Mutations in a minibinder against a DUF4276 family protein

The target, a DUF4276 family protein from Eubacteriales: MEEYAYIEILVEDKSGGILVEQVMDKYVKDKQGITYRIHSFKGIGKIPLKTKRVSQIKSKRLLTDLPMYLKGMDSFLKNMPGKKAIFVILDSDDEDCAEMKRSLMQMYQELGIEIQVFFCIAIEEMEAWLLGDSDALLTAYPMAKRQFLQKYIQDSIVGTWEYLADIVYKGGLQALKRNASSYYEIGMFKCECARNIGVLLDIRKNASPSFNYFIGKLDTFYESGI

The starting binder, 82 residues in three helices: SELERRYQRKYDAAAREFAAFQRRNDAELARVMRATGRAGGGERERLIARLKEINREFNRRQDAFPLDDIIDLYFEELKALQ

The predicted pose of the binder on its target:
């Protein structure tokens, strides 16, 4: 295949970006003519304020900020050669995934932009994708508490990063909170997990349905127009 | 409040620096993408490799950018005042 493929990826935060970079590097490794770039919502060239959760980004605020990003990316990319897509990766937090997806699709339709957009919702947050590869997790964290890992049901809880901490942090979530002097150190823990587990992921063997949805949409895009 | 204004200034300064980088990165990306569209064979492969380098540099600069840290520290200080 000679056609060039370019992917813009929007994630919510730094740890999500680290994880997605690991996944995309693995995805593109054995493919020709495909590249990607990752943007976080945390204000690359904009003035967005970080929020604790996607559900705290009111639908009005999401519709305000995301449409501007999508229009800008459409304008930048639409006259470039090759096939292009935007992948928007969002945490569901405590919202209904189907309602969230429907609202995003309606906003996309109203924008009238030319570039294809895929909305991928992690349930409840992107740490669920790390928990979806227990072999990678146990390799990265040999001292992980296996009984907590065994009880985890994929894509089913709120508090996923907290549960990850109970599995992989010495002393669990309580110790992490005690040792962290600020919420900044919690963010560092999430980034470390994304790096340590993300580098080991098998992107074709993950138990998370939301992760496999993302990979499946990448396949749909890459194979399109052949 | 004075706390909000202090962190807003830190945020604005960091955002301006990243925006300047992003403009340069986008300009180079656009130039190389257009060249890739015109190229074939080994030259096309070299240009695609260059695109990957440009995009990795963007990702690295974004990851090193302290914007999240600034916002997190603001909210932690705000919480401590309440």
């Amino acid at each position: 295949m000679e056609e060039y493929a370019y992917i813009e990826i929007l994630v919510e935060d730094k740890s999500g970006g680290i994880l997605v970079e690991q996944v995309m590097d693995k995805y593109v490794k054995d493919k020709q003519g495909i590249t990607y770039r990752i943007h976080s919502f945390k204000g690359i060239g904009k003035i967005p304020l970080k929020t604790k959760r996607v559900s705290q980004i009111k639908s009005k605020r999401l519709l305000t900020d995301l449409p501007m990003y999508l229009k800008g990316m459409d304008s930048f990319l639409k006259n470039m050669p090759g096939k292009k897509a935007i992948f928007v990766i969002l945490d569901s937090d405590d919202e209904d995934c189907a309602e969230m997806k429907r609202s995003l699709m309606q906003m996309y339709q109203e924008l009238g932009i030319e570039i294809q957009v895929f909305f991928c919702i992690a349930i409840e947050e992107m740490e669920a994708w790390l928990l979806g590869d227990s072999d990678a997790l146990l390799t990265a964290y040999p001292m992980a508490k296996r009984q907590f890992l065994q009880k985890y049901i994929q894509d089913s809880i709120v508090g996923t990063w907290e549960y990850l901490a109970d599995i992989v942090y010495k002393g669990g979530l309580q110790a992490l909170k005690r040792n962290a002097s600020s919420y900044y150190e919690i963010g560092m823990f999430k980034c470390e997990c994304a790096r340590n587990i993300g580098v080991l992921l098998d992107i074709r063997k993950n138990a998370s349905p939301s992760f496999n949805y993302f990979i499946g949409k990448l396949d749909t895009f890459y194979e399109s127009g052949i | 409040s004075e706390l909000e204004r202090r962190y807003q200034r830190k945020y604005d300064a960091a955002a301006r620096e990243f925006a300047a980088f992003q403009r340069r990165n986008d300009a180079e990306l656009a130039r190389v993408m257009r060249a890739t569209g015109r190229a074939g064979g080994g030259e096309r492969e070299r240009l695609i490799a260059r695109l990957k380098e440009i995009n990795r540099e963007f990702n690295r600069r974004q990851d090193a950018f302290p914007l999240d840290d600034i916002i997190d520290l603001y909210f932690e200080e705000l919480k401590a005042l309440q």

Binder helix 1 lies against target Y6, F76 and M80 and makes a salt bridge to R37. Helix 2 follows the target strand from T35 to S40, hydrogen bonding to its backbone, while helix 3 reaches target K42, G43, S182 and Y184. All structures and binding effects here are computed, and would need confirming by experiment. Each mutant is compared with its parent, the best design so far.

1. Carrying E76D, the binder is predicted to attach more firmly. The helix 3 glutamate rests against target S182, whereas aspartate also contacts Y183 and hydrogen bonds to the backbone of Y183 and Y184. The shorter side chain probably places its carboxylate better for those backbone amides. This mutant becomes the parent.

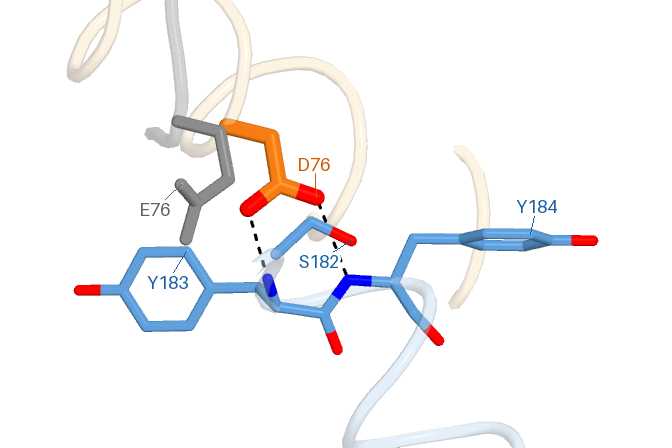
E76D beside target S182, Y183 and Y184, with the old side chain gray, the new one orange and target residues blue. The close-ups each come from a single predicted structure, whose polar contacts are dashed; the discussion ignores those that don't recur across predictions.

2. A15L and K79Y are evaluated together, and the computed call is neutral. L15 only grazes target I44, G45 and T51. Y79 lies against target Y183, which the lysine hardly reached, but binder Q62 loses its contacts with target I38 and H39, perhaps offsetting that gain. The parent stays.

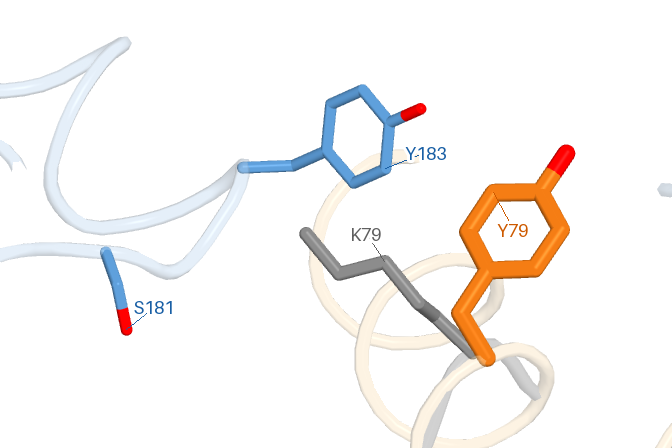
K79Y with target S181 and Y183.

3. For the D26W mutant, predicted affinity declines. Tryptophan keeps this helix 1 position against target F76 but gives up the salt bridge to R37. The charge pair seems to matter more than added bulk, even with a new hydrogen bond from binder N55 to target R37. D26 is retained.

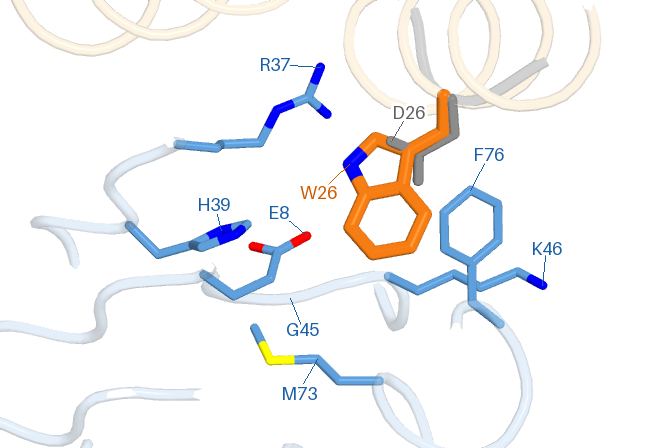
D26W among target residues including R37, H39 and F76.

4. Relative to the parent, D26I and N55Q make the modelled interaction far weaker. Isoleucine cannot form the salt bridge to target R37, and glutamine lengthens a side chain fitted against target T35, Y36 and R37. The mutant cannot be placed reliably on the target, so its contacts are unknown and the blame cannot be divided. Both are dropped.

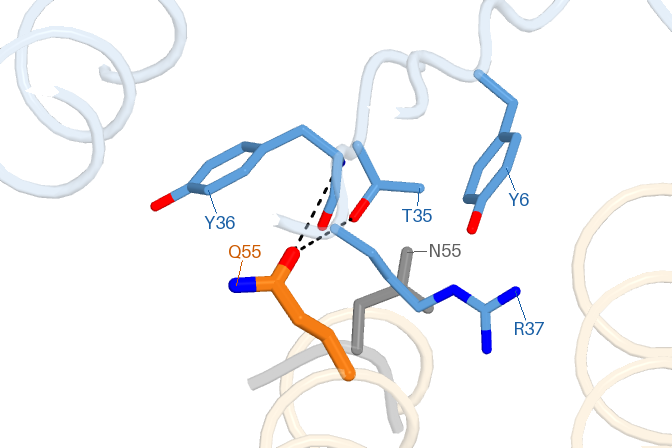
N55Q with target Y6, T35, Y36 and R37.

5. With G37A and K79E, predicted binding holds. Binder A37 settles against target P81, and E79 hydrogen bonds to target Y183, where both original residues made only glancing contact. The binder shifts, gaining a salt bridge from its D72 to target K58 while its I71 leaves target K42. Neither mutation is kept.

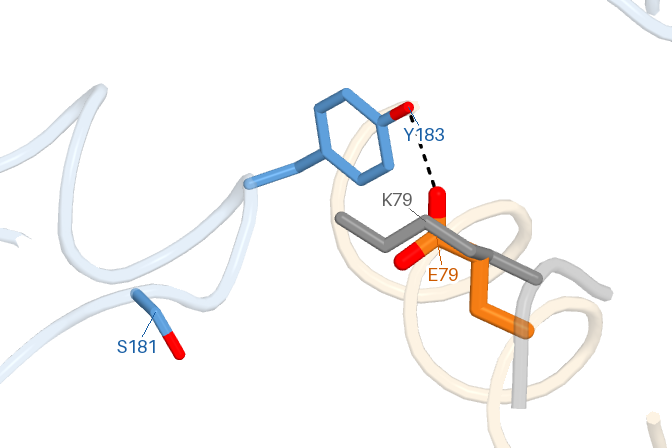
K79E with target S181 and Y183.

6. D12N and F18S, both in helix 1, yield a binder predicted to match the parent. N12 just brushes target L49, and position 18 only skims target G43 with either side chain, which may be why the ring is dispensable. Binder Q8 gains contact with target V54, while binder Q62 loses its backbone bonds to the target strand. The parent stands.

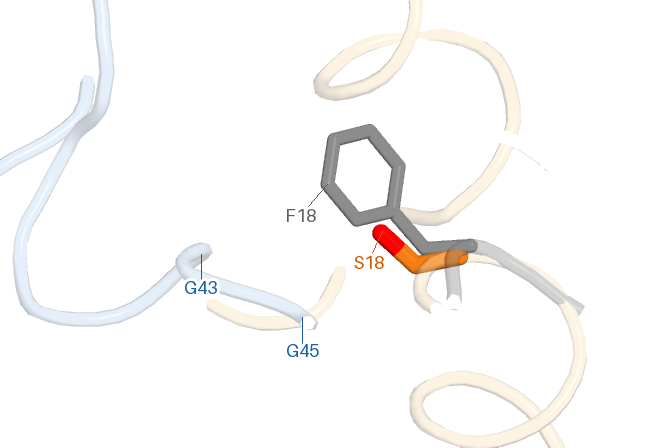
F18S near target G43 and G45.

7. Carrying N59D and D76E, the binder is expected to attach less firmly. Position 59 loses its hydrogen bond to the backbone of target I38 and brings a negative charge near target E21. Glutamate at 76 gives up the hold on target S182 to Y184. That reversal of the first mutant probably contributes, leaving the cost of N59D uncertain. Both are discarded.

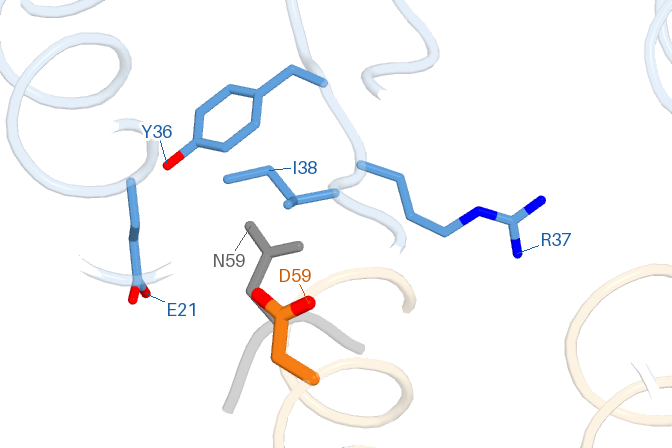
N59D with target E21, Y36, R37 and I38.

8. Q22R and D72M are assessed as a pair, and the predicted effect is neutral. Binder Q22 scarcely reaches target G45 and K46, and arginine there puts a like charge near target R37. Methionine lies against target Y183 and Y184 as aspartate did, suggesting that this contact needs no charge. The parent is unchanged.

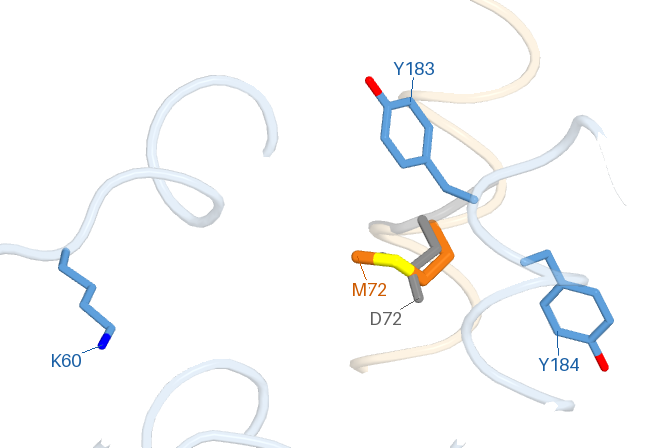
D72M with target K60, Y183 and Y184.

9. For the mutant with E4D and R34L, computed affinity holds steady. Shortening binder E4 removes a salt bridge to target R53 and a hydrogen bond to S55, so these bonds near the binder's tip may be worth little. Leucine replaces arginine against target M80. Neither is carried forward.

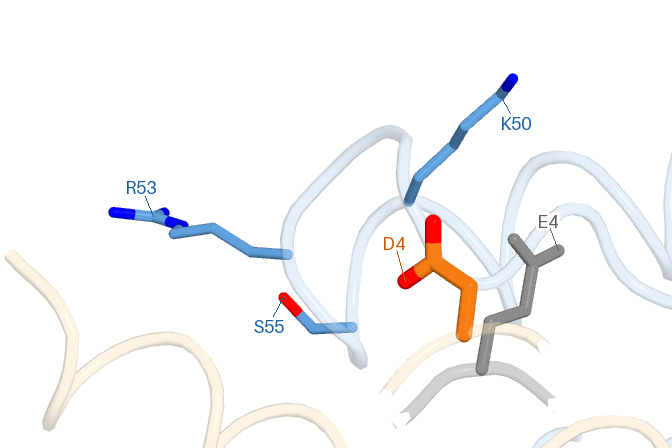
E4D with target K50, R53 and S55.

10. Relative to the parent, F65S and D68E make the predicted interaction stronger. Binder F65, in a loop, has no stable target contact, and serine only grazes target K14 and G43. E68 keeps the hydrogen bond to the backbone of target K14 and extends its packing to D13 and K42. Its reach may outweigh the like charge of target D13, though neither mutation is tested alone. This is the new parent.

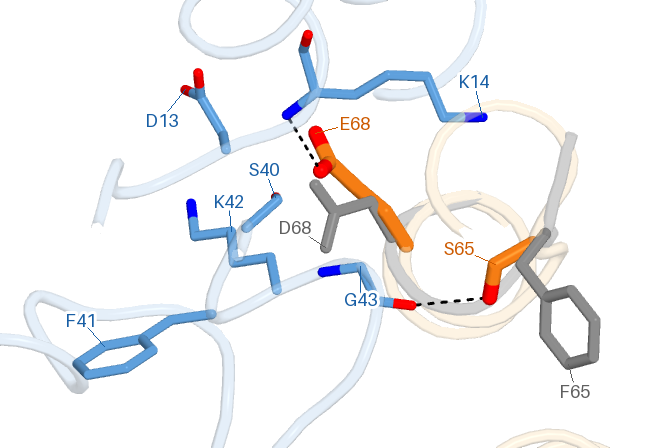
D68E and F65S with target residues including D13, K14, K42 and G43.

11. With F58Y and D72A, modelled binding holds. Tyrosine preserves the ring's packing against target R37 and H39 and adds a hydrogen bond to H39. Even alanine at 72 still meets target Y183 and Y184, again suggesting a tolerant position. The parent stays.

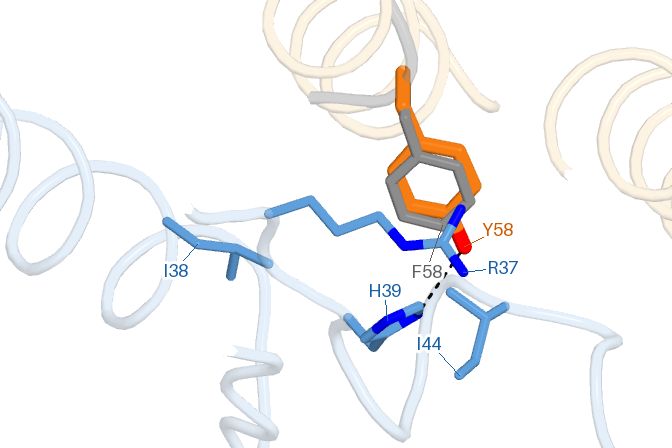
F58Y with target R37, I38, H39 and I44.

12. E4Y and Y74I yield a binder computed to be equivalent to the parent. Position 4 trades its bonds to target R53 and S55 for one to the backbone of P48, and position 74 moves from target V54 and S55 to I47. Binder Y11 gains contacts on this target loop as binder Q8 loses them, apparently an even exchange. Neither mutation is kept.

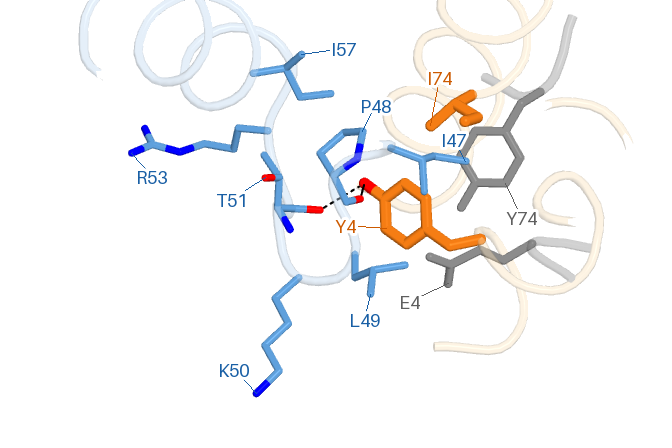
E4Y and Y74I with target residues including I47, P48 and R53.

13. Carrying I71P and Y74H, the binder is predicted to attach less firmly. The pose changes: position 71 moves from target I57 to Y183, and position 74 leaves target V54 and S55 to hydrogen bond with the backbone of T51 to R53. Proline may distort helix 3 enough to outweigh those bonds, but its effect is not isolated. Both are dropped.

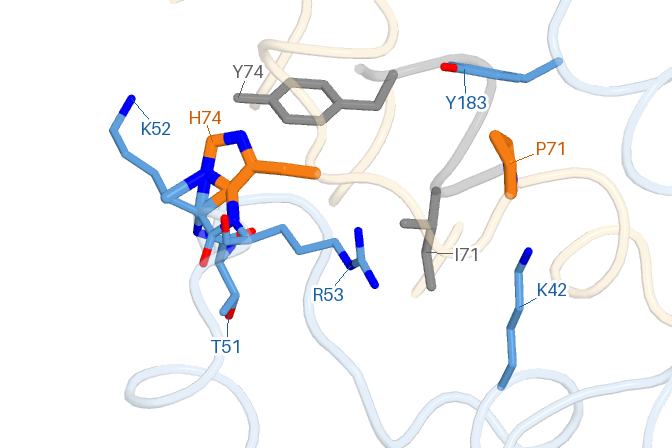
Y74H and I71P with target K42, T51 to R53 and Y183, the old binder laid onto the new pose.

14. D63L and F75L are evaluated together, and the computed call is favorable. Binder D63 sits near the like charge of target E21, whereas leucine packs against target G17 and E21. L75 keeps contact with target Y183 and exchanges S55 and K58 for V54. Replacing repulsion with packing is a plausible explanation, although either leucine could be responsible. This mutant becomes the parent.

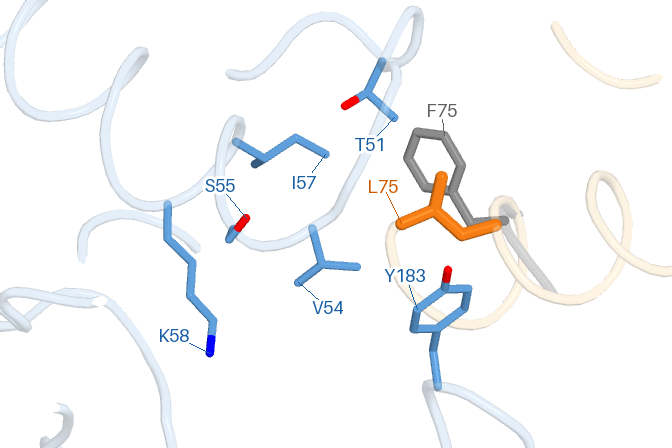
F75L with target residues including V54, S55, K58 and Y183.

15. For the N55A mutant, predicted affinity holds steady. Alanine loses the hydrogen bond to target T35 and most of the packing against Y36 and R37. The helix 2 asparagine thus seems to add little, perhaps because its bond merely replaces one to water. The parent keeps N55.

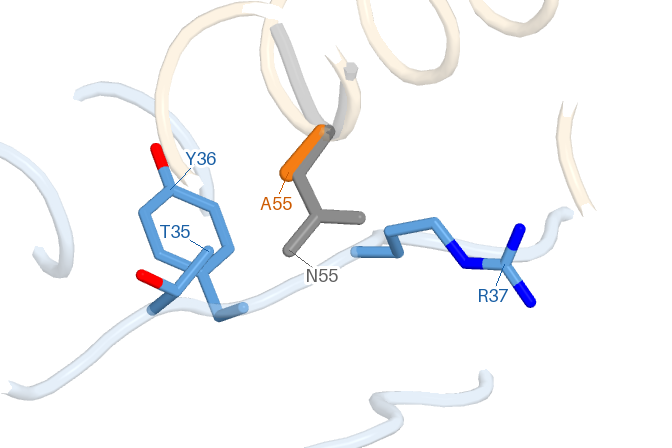
N55A with target T35, Y36 and R37.

16. Relative to the parent, I48D makes the modelled interaction neither stronger nor weaker. Aspartate still lies against target Y4 and adds a hydrogen bond to it, which may compensate for the lost hydrophobic surface. It is not carried forward.

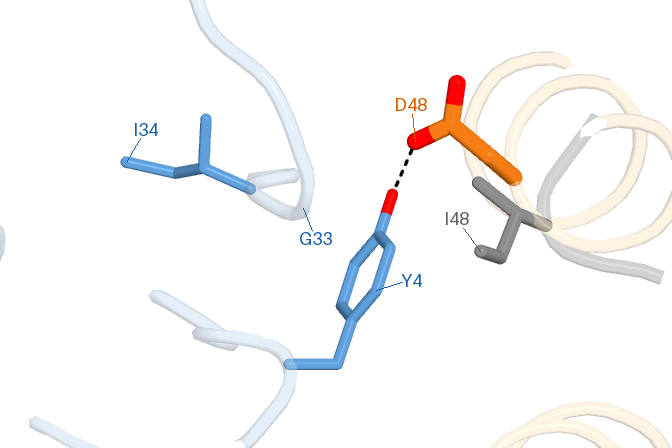
I48D with target Y4, G33 and I34.

17. With M33F, predicted binding holds. The ring keeps methionine's contacts with target Y6 and M80 and reaches P81 and K84, while binder A30 loses target M80. Binder N55 also gains hydrogen bonds to target Y6 and Y36. The contacts do not explain why this brings no benefit, and M33 stays.

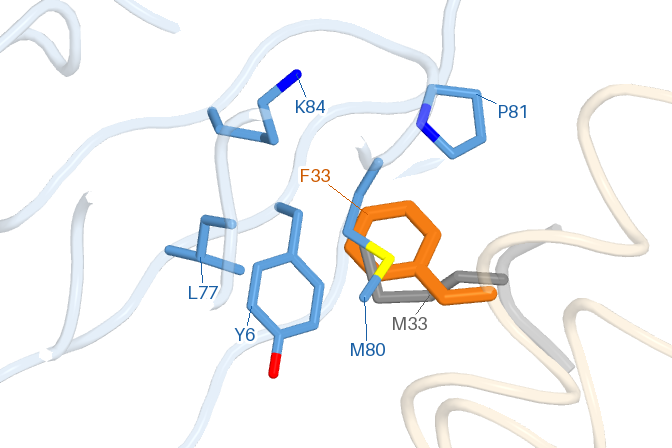
M33F with target Y6, L77, M80, P81 and K84.

The best design is mutant 14, which carries D63L, F65S, D68E, F75L and E76D. It is predicted to bind far better than the start, and its interface is modelled with confidence.

Its sequence: SELERRYQRKYDAAAREFAAFQRRNDAELARVMRATGRAGGGERERLIARLKEINREFNRRQLASPLEDIIDLYLDELKALQ

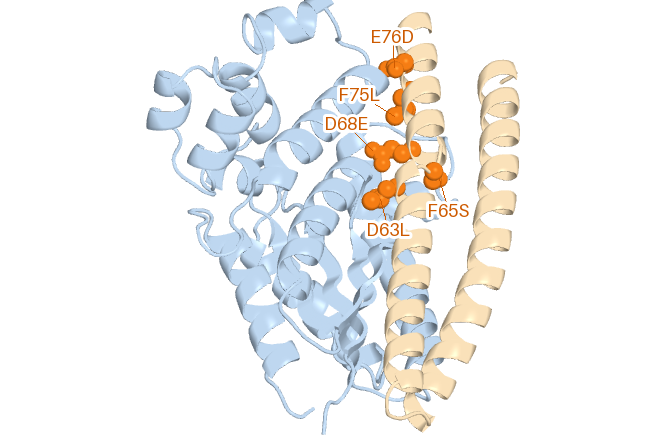
The final complex, with the target pale blue, the binder pale orange and side chains that differ from the start as orange spheres.

The predictions favor aspartate at two binder positions: 26, paired with target R37, and 76, bonded to the backbone of target Y183 and Y184. These have the clearest support, from single mutations. They also favor leucines at binder 63 and 75, against target G17 and E21 and target V54 and Y183 respectively, and serine at 65 with glutamate at 68 beside target K14, though each pair is supported only as a pair.

Around these, the modelled interface sets binder L29, A30, M33 and L51 on the hydrophobic patch of target Y4, Y6, F76 and M80, an aromatic ring at binder 58 against target R37 and H39, and binder N59 on the backbone of target I38. Binder positions 4, 33, 48, 72 and 79 accept the alternatives tried, and 55 accepts alanine, without predicted gain. The predictions argue against a hydrophobic residue at 26 or a longer acid at 76 and, less certainly, against acids facing target E21 or proline within helix 3.